Interviewer: The target is the ribonuclease VapC: MILADTSVWIDHLRGTSSALRFELEQGRIVMHPYVTAELALGSLKDRRKTVAMLEMLPQLQVAMLSEVRRMAEAHKLHGKGIGLVDVHLIASVMITPGTSLWTVDKRLHGVAEAMRVHRTIL

The starting minibinder is: MSDAERLIALLRAGRADSDEAAELKRRVFSSPEIDSLDVLEAIVEALMELARREGDREFYESLARALENLRGVPRSLLAGVIYHLHDRYRRARR

Backbone model:
């Protein structure tokens, strides 16, 4: 199962990439409440319907903030150029066996790769 | 008989939790057949009939919501939701 971050979803919804389409249609995509929240703050066509459907995809567990902070300290994630949402996504993937993180953001991809939770989709 | 027609027949025949239905779903959802809103609608309607027959209100309401959004969201997102709802149904029967 694959968690696509906000960057991947934006490329898909803008029509600049078809890669997410194939993974969606194969039932491999899971969602995260924070990715849905970031997308909902952006420019969505028909926001209410799109958010409702995003929430109907399989949802990853949101790690507690204390767990996220402990993980960030243990793996020395400070100063890597990634944000709090990014660290939450990594944490949720880390606690969910069989799940990997897909992002087009080079900094987040590098962190995910170092932690061995990355997914490469061409 | 197309793979989509075979899948729909299995869903209606009470074989929706079978390994055959899961395999057909994988083939249908990787084929051009999934580009058809008519195919997606028929799959949703077959699953809704199953949910009604089994008295599964939550499954029925989830499928009804997907059907209501048939024309308002990207088709790939709708297809992904339908795929997941069937997987969830099968998992609950194992």
């Amino acid at each position: 199962m694959i968690l696509a971050d906000t960057s991947v979803w934006i490329d898909h919804l803008r029509g600049t990439s078809s890669a997410l389409r194939f993974e969606l249609e194969q039932g491999r995509i899971v969602m995260h409440p924070y990715v849905t929240a970031e997308l909902a703050l952006g420019s969505l066509k028909d926001r209410r319907k799109t958010v409702a459907m995003l929430e109907m995809l399989p949802q990853l567990q949101v790690a507690m903030l204390s767990e996220v902070r402990r993980m960030a300290e243990a793996h020395k994630l400070h100063g890597k150029g990634i944000g709090l949402v990014d660290v939450h996504l990594i944490a949720s993937v880390m606690i969910t066996p069989g799940t990997s993180l897909w992002t087009v953001d080079k900094r987040l991809h590098g962190v995910a790769e170092a932690m061995r939770v990355h997914r490469t989709i061409l | 008989m197309s793979d989509a027609e075979r899948l729909i027949a299995l869903l209606r025949a009470g074989r929706a939790d079978s390994d055959e239905a899961a395999e057909l779903k994988r083939r249908v959802f990787s084929s051009p057949e999934i580009d058809s809103l008519d195919v997606l609608e028929a799959i949703v309607e077959a699953l809704m009939e199953l949910a009604r027959r089994e008295g599964d209100r939550e499954f029925y309401e989830s499928l009804a919501r997907a059907l209501e959004n048939l024309r308002g969201v990207p088709r790939s997102l709708l297809a992904g939701v339908i795929y997941h709802l069937h997987d969830r149904y099968r998992r609950a029967r194992r």

Designer: All the structures and binding effects here are computed predictions, not measurements.

Interviewer: True or false: V81→H, in the binder's helix 5, weakens predicted binding.

Designer: True, greatly. Valine sits against target M53, M56 and L57, and histidine leaves no reliable bound arrangement. That greasy patch probably suits a larger, polar ring poorly.

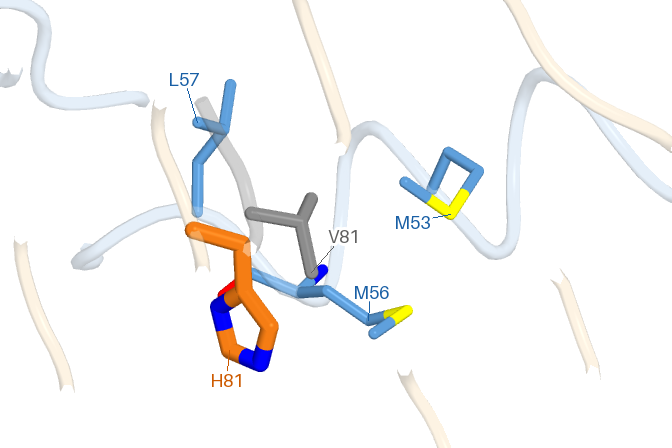
V81→H beside target M53, M56 and L57, with the old side chain gray, the new orange and target residues blue. These views use one predicted model apiece and draw its polar contacts as dashes; the text counts only contacts that most of the models share.

Interviewer: Does the V73→L/S76→I candidate bind less well than the starting design?

Designer: Yes, far less well in the prediction. Loop residue V73 contacts target K49 and M53, while S76 in helix 5 hydrogen-bonds to target H12 and touches R21. The candidate cannot be placed confidently, and either substitution could be responsible.

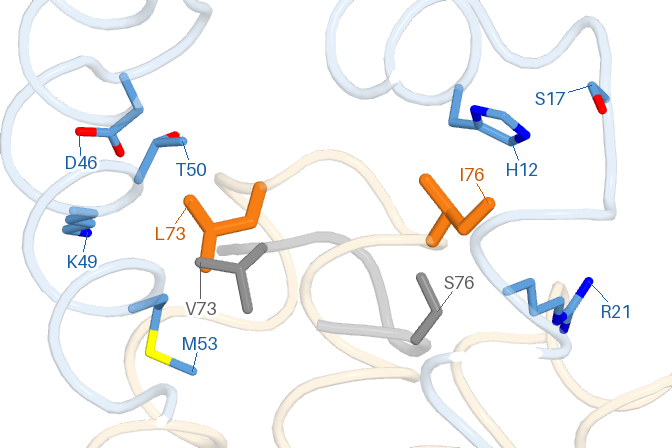
V73→L/S76→I with target H12, R21, K49 and M53.

Interviewer: True or false: I34→S/L77→Q changes binding very little.

Designer: False; predicted binding deteriorates sharply, with no convincing complex. Loop residue I34 rests on target E25, and L77 in helix 5 on target M53, L54 and L57. Both polar replacements plausibly sacrifice nonpolar packing.

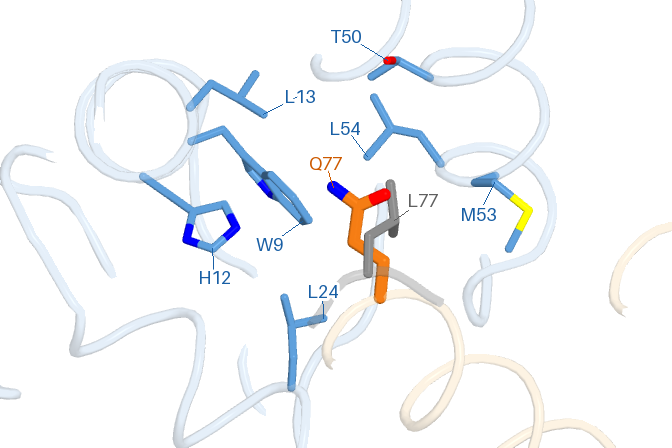
L77→Q among target L13, L24, M53 and L54.

Interviewer: True or false: S76→A makes a weaker binder.

Designer: False, it is predicted to be stronger and becomes the best design so far. Alanine gives up the hydrogen bond to target H12, keeps R21 and adds L24. A small nonpolar group seems to suit this spot better than a hydroxyl.

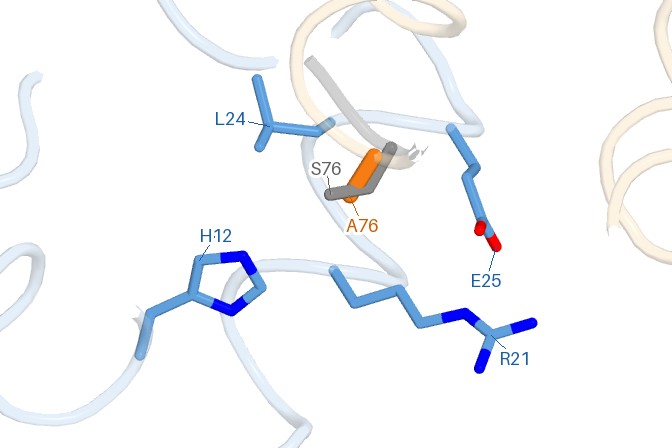
S76→A with target H12, R21 and L24.

Interviewer: Does adding I34→Y/A76→V make it bind less well?

Designer: Yes, predicted binding is far poorer. Binder I34 touches target E25 and A76 fits against target R21 and L24, but with both enlarged, the placement becomes uncertain. Crowding at either site could explain it.

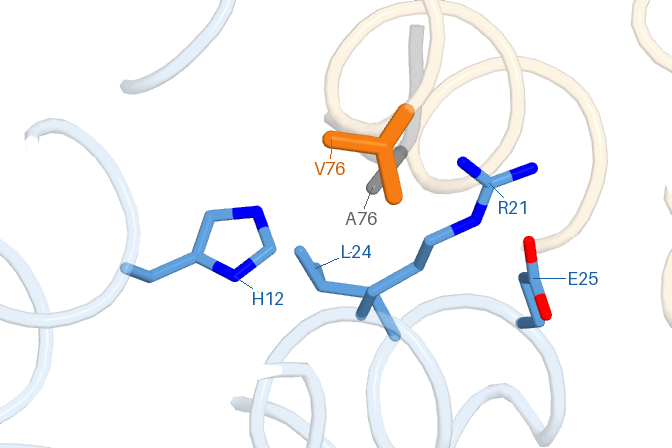
A76→V with target R21, L24 and E25.

Interviewer: True or false: E68→K/G80→S makes little difference.

Designer: False; predicted binding improves, and both are carried forward. Position 68 in helix 4 only grazes target K49 before and after. In helix 5, glycine hardly reaches target L24, whereas serine packs against it and hydrogen-bonds to its backbone. Binder H84 also gains packing and a backbone hydrogen bond with target G27. The new contacts cluster near serine, but this pair cannot separate the two effects.

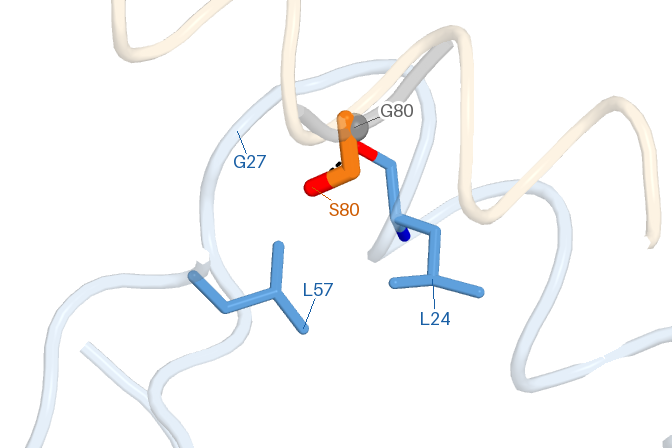
G80→S with target L24, G27 and L57.

Interviewer: True or false: H84→Y weakens binding.

Designer: True, by a wide predicted margin. This helix 5 position keeps its contact with target P58 but loses both the packing and the hydrogen bond at G27. Tyrosine probably cannot put a donor where histidine's ring nitrogen sits.

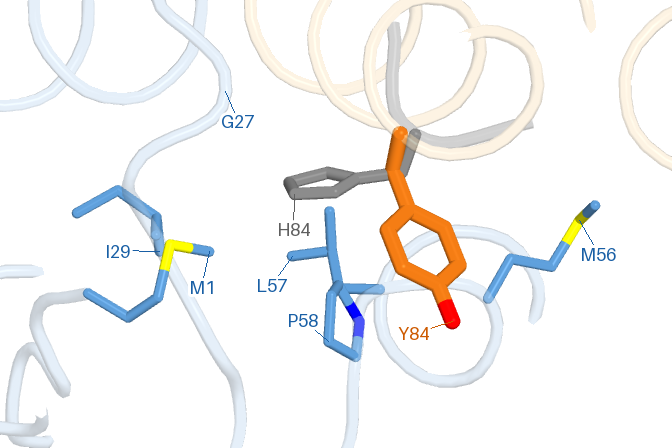
H84→Y with target G27 and P58.

Interviewer: Does E5→D/Y83→L bind less well than the best design so far?

Designer: Yes, much less well, as modelled. Position 5 in helix 1 makes no lasting contact either way. Y83 in helix 5 lies against target Q26 and G27, which leucine merely brushes. Binder H84 loses target G27 and binder N69 loses target M53, though binder A66 gains target M56. The aromatic ring may support this edge of the interface.

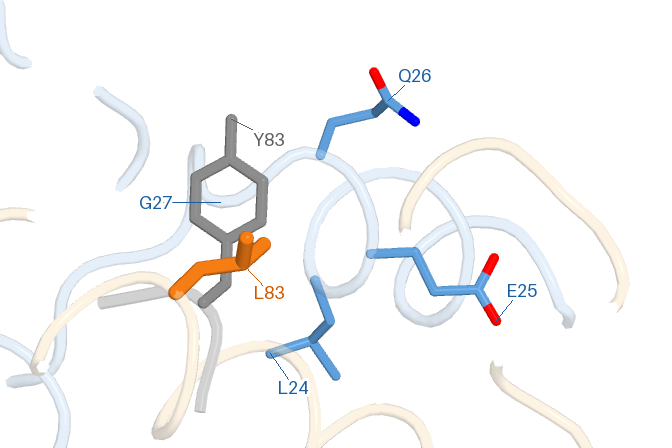
Y83→L with target Q26 and G27.

Interviewer: True or false: F29→K/V73→I leaves binding nearly unchanged.

Designer: False; computed binding falls steeply, and no dependable pose emerges. F29 in helix 2 leans on target E25, and V73 on target K49 and M53. Losing the ring or enlarging the loop residue could each disturb the fit.

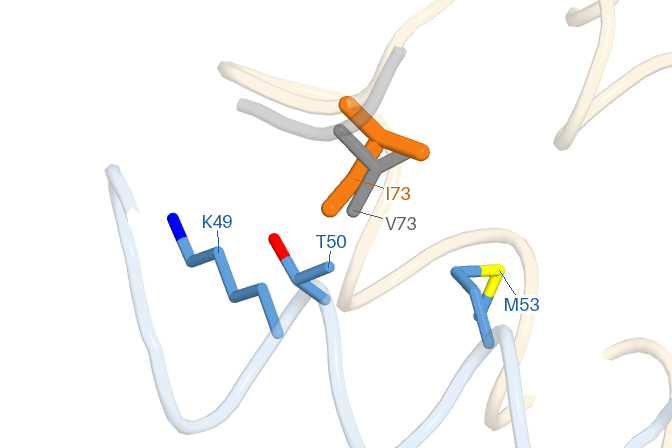
V73→I with target K49, T50 and M53.

Interviewer: True or false: L77→W makes a weaker binder.

Designer: True, it is predicted to be far weaker. Leucine nestles among target M53, L54 and L57, while tryptophan yields no credible docking. The ring is probably too bulky, however hydrophobic.

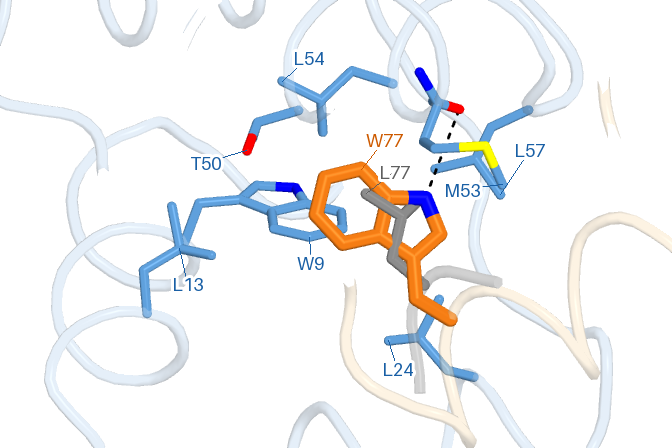
L77→W among target M53, L54 and L57.

Interviewer: Does the L78→A/A79→L candidate, altered in helix 5, bind less well?

Designer: Yes, predicted binding declines. Shortening L78 nearly removes its contact with target M53. L79 settles against target E25, which alanine only skims, but binder I34 loses its own contact there. The exchange apparently does not repay the lost packing.

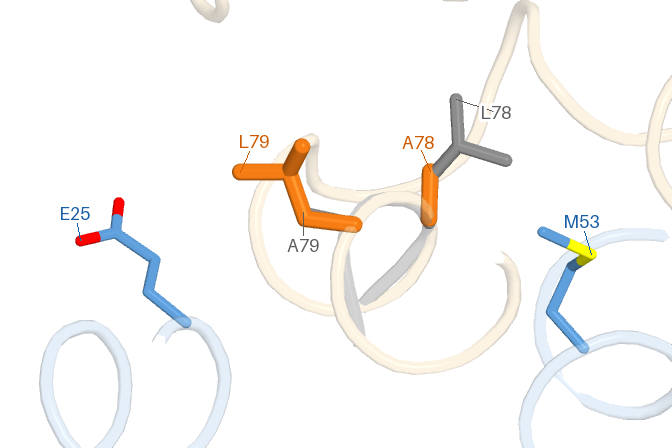
L78→A/A79→L with target E25 and M53.

Interviewer: True or false: A66→Y changes binding very little.

Designer: False; modelled binding deteriorates greatly. Alanine in helix 4 scarcely reaches target M53 and M56, and tyrosine packs against M53. That added contact does not explain the loss.

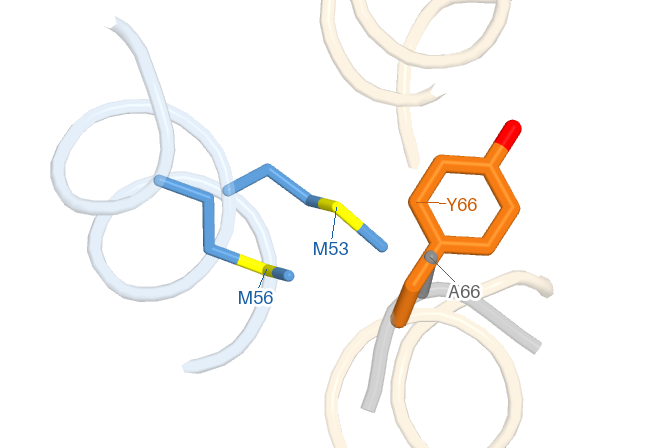
A66→Y with target M53 and M56.

Interviewer: True or false: A66→G/K68→G weakens binding.

Designer: True, the predicted loss is large. Neither position has much direct contact, but binder R65 loses target M56 and binder N69 loses target M53, while binder L85 picks up M56. Two glycines may loosen helix 4 and displace its contacting residues.

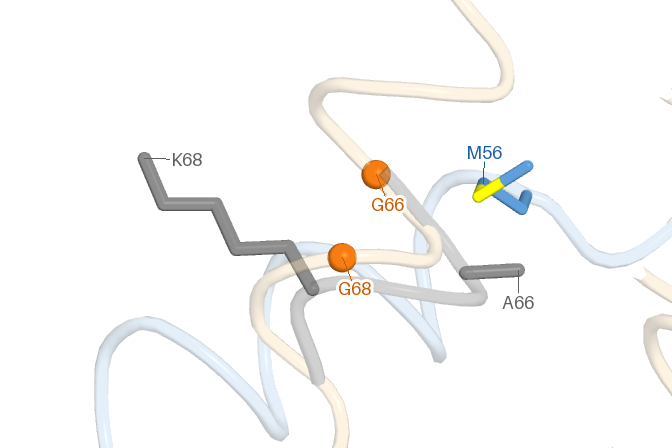
A66→G/K68→G near target M56, with the old binder laid onto the new pose.

Interviewer: Does P32→D bind less well than the best design so far?

Designer: No, about as well by prediction. This loop position has no stable target contact with either residue. A salt bridge appears between binder R75 and target E25 without evident benefit, and the substitution is not kept.

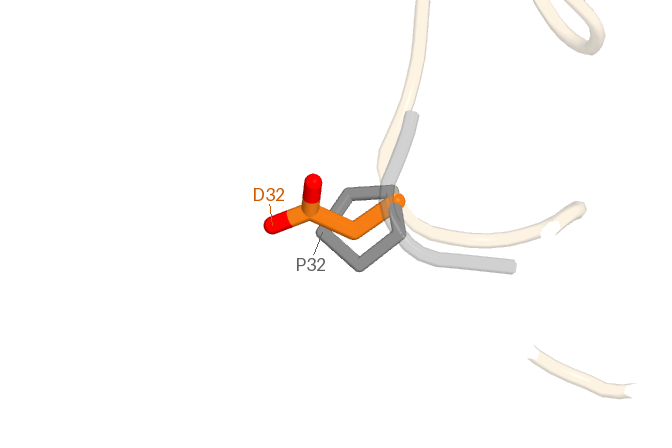
P32→D, with no target residue near enough to draw.

Interviewer: True or false: L85→T has little effect on binding.

Designer: False; predicted binding drops heavily. Leucine only brushes target M56 and threonine makes no steady contact, which hardly explains so large a drop. A polar, beta-branched residue might unsettle helix 5 or its packing within the binder.

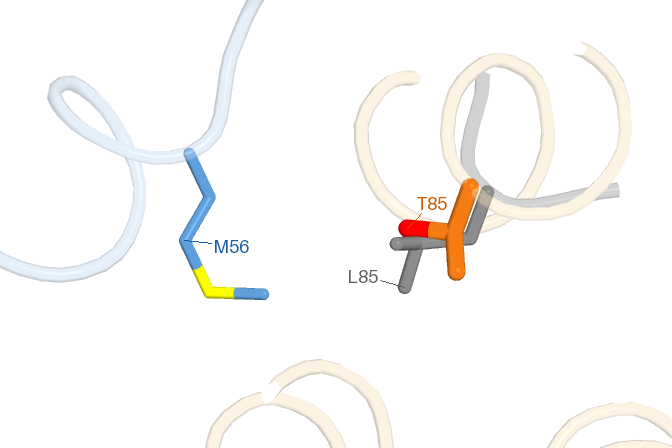
L85→T near target M56.

Interviewer: True or false: I34→V/Y83→R makes a weaker binder.

Designer: True, far weaker in the prediction, with no trustworthy complex. Valine shortens the side chain touching target E25, and arginine replaces the ring on target Q26 and G27 with a flexible, charged chain. Either could be costly.

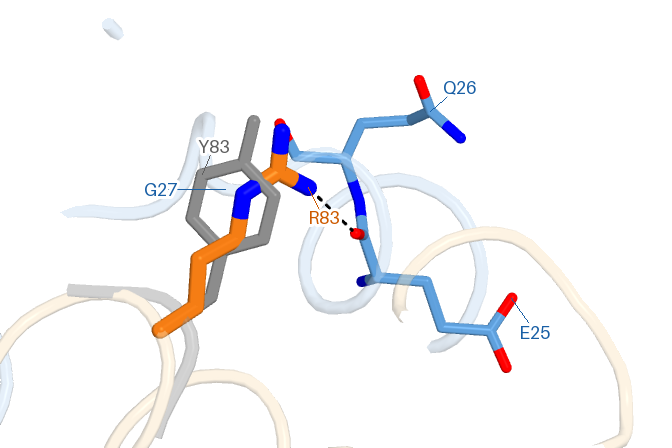
Y83→R with target E25, Q26 and G27.

Interviewer: Does the S80→A candidate bind less well?

Designer: Yes, it is expected to. Alanine still touches target L24 but cannot hydrogen-bond to its backbone, and a new bond from binder S30 to target Q26 does not compensate. This single substitution suggests that serine's hydroxyl matters.

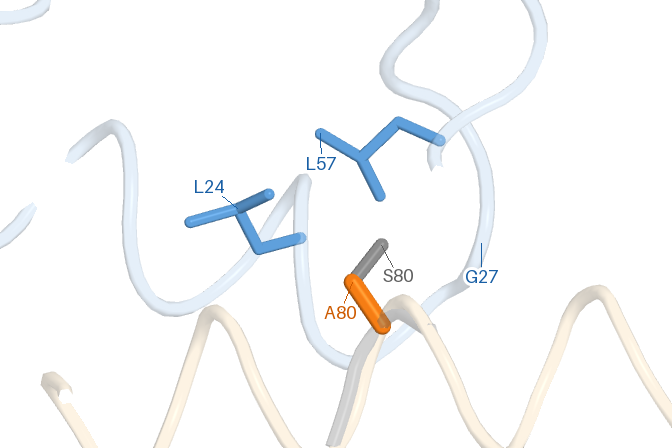
S80→A with target L24, G27 and L57.

Interviewer: True or false: R65→K changes binding very little.

Designer: True, as computed. Both side chains reach from helix 4 to target M56, probably through their long aliphatic stems. The salt bridge from binder R75 to target E25 appears again, but the best design so far keeps R65.

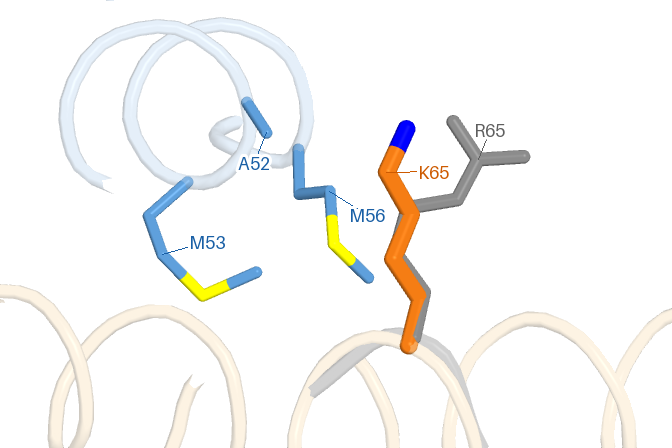
R65→K with target A52, M53 and M56.

Interviewer: True or false: H84→M weakens binding.

Designer: True, predicted binding is much weaker and the pose is uncertain. Histidine contacts target G27 and P58, and methionine has neither its ring nor a donor for the G27 backbone. As with tyrosine, losing that geometry is a likely cause.

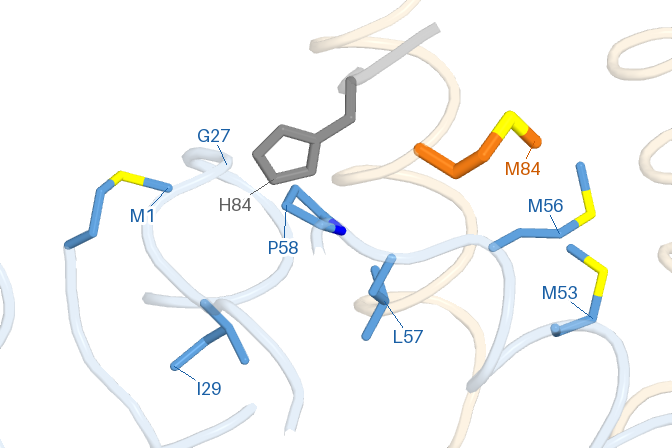
H84→M near target G27 and P58, with the candidate laid onto the earlier design's pose.

Interviewer: Which design is best overall?

Designer: The one carrying E68→K/S76→A/G80→S, which has a confidently modelled interface and is predicted to bind far better than the start: MSDAERLIALLRAGRADSDEAAELKRRVFSSPEIDSLDVLEAIVEALMELARREGDREFYESLARALKNLRGVPRALLASVIYHLHDRYRRARR

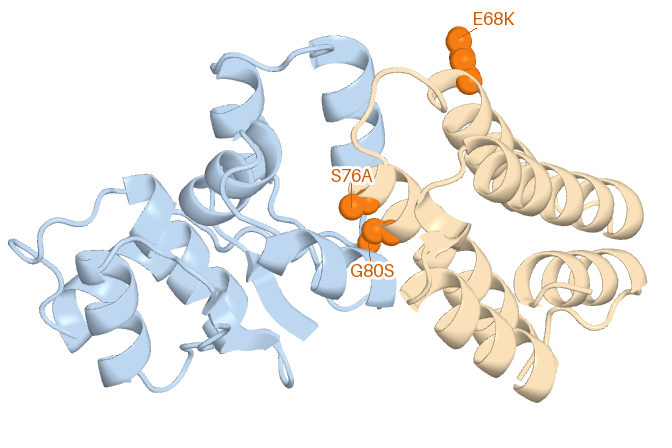
The final complex, with the target pale blue, the binder pale orange and side chains that differ from the start as orange spheres.

Interviewer: What does this target want from a binder?

Designer: The predictions favor medium-sized aliphatic side chains along helix 5, with L77, L78 and V81 covering the target patch of M53, L54, M56 and L57. Beside them, they favor a small alanine at 76 against target R21 and L24, and two hydrogen bonds to the target's backbone, from S80 to L24 and from H84 to G27.

Around that core, the favored design keeps Y83 on target Q26 and G27, N69 and V73 on target K49 and M53, F29 and I34 on target E25, and a salt bridge from D35 to target R21, though none of these is tested alone. Binder position 65 accepts arginine or lysine, and 32 tolerates aspartate.

The predictions argue against large rings at binder positions 66, 77 and 81, tyrosine or methionine at 84, threonine at 85 and paired glycines in helix 4. They favor a close fit and well-placed hydrogen bonds over extra bulk.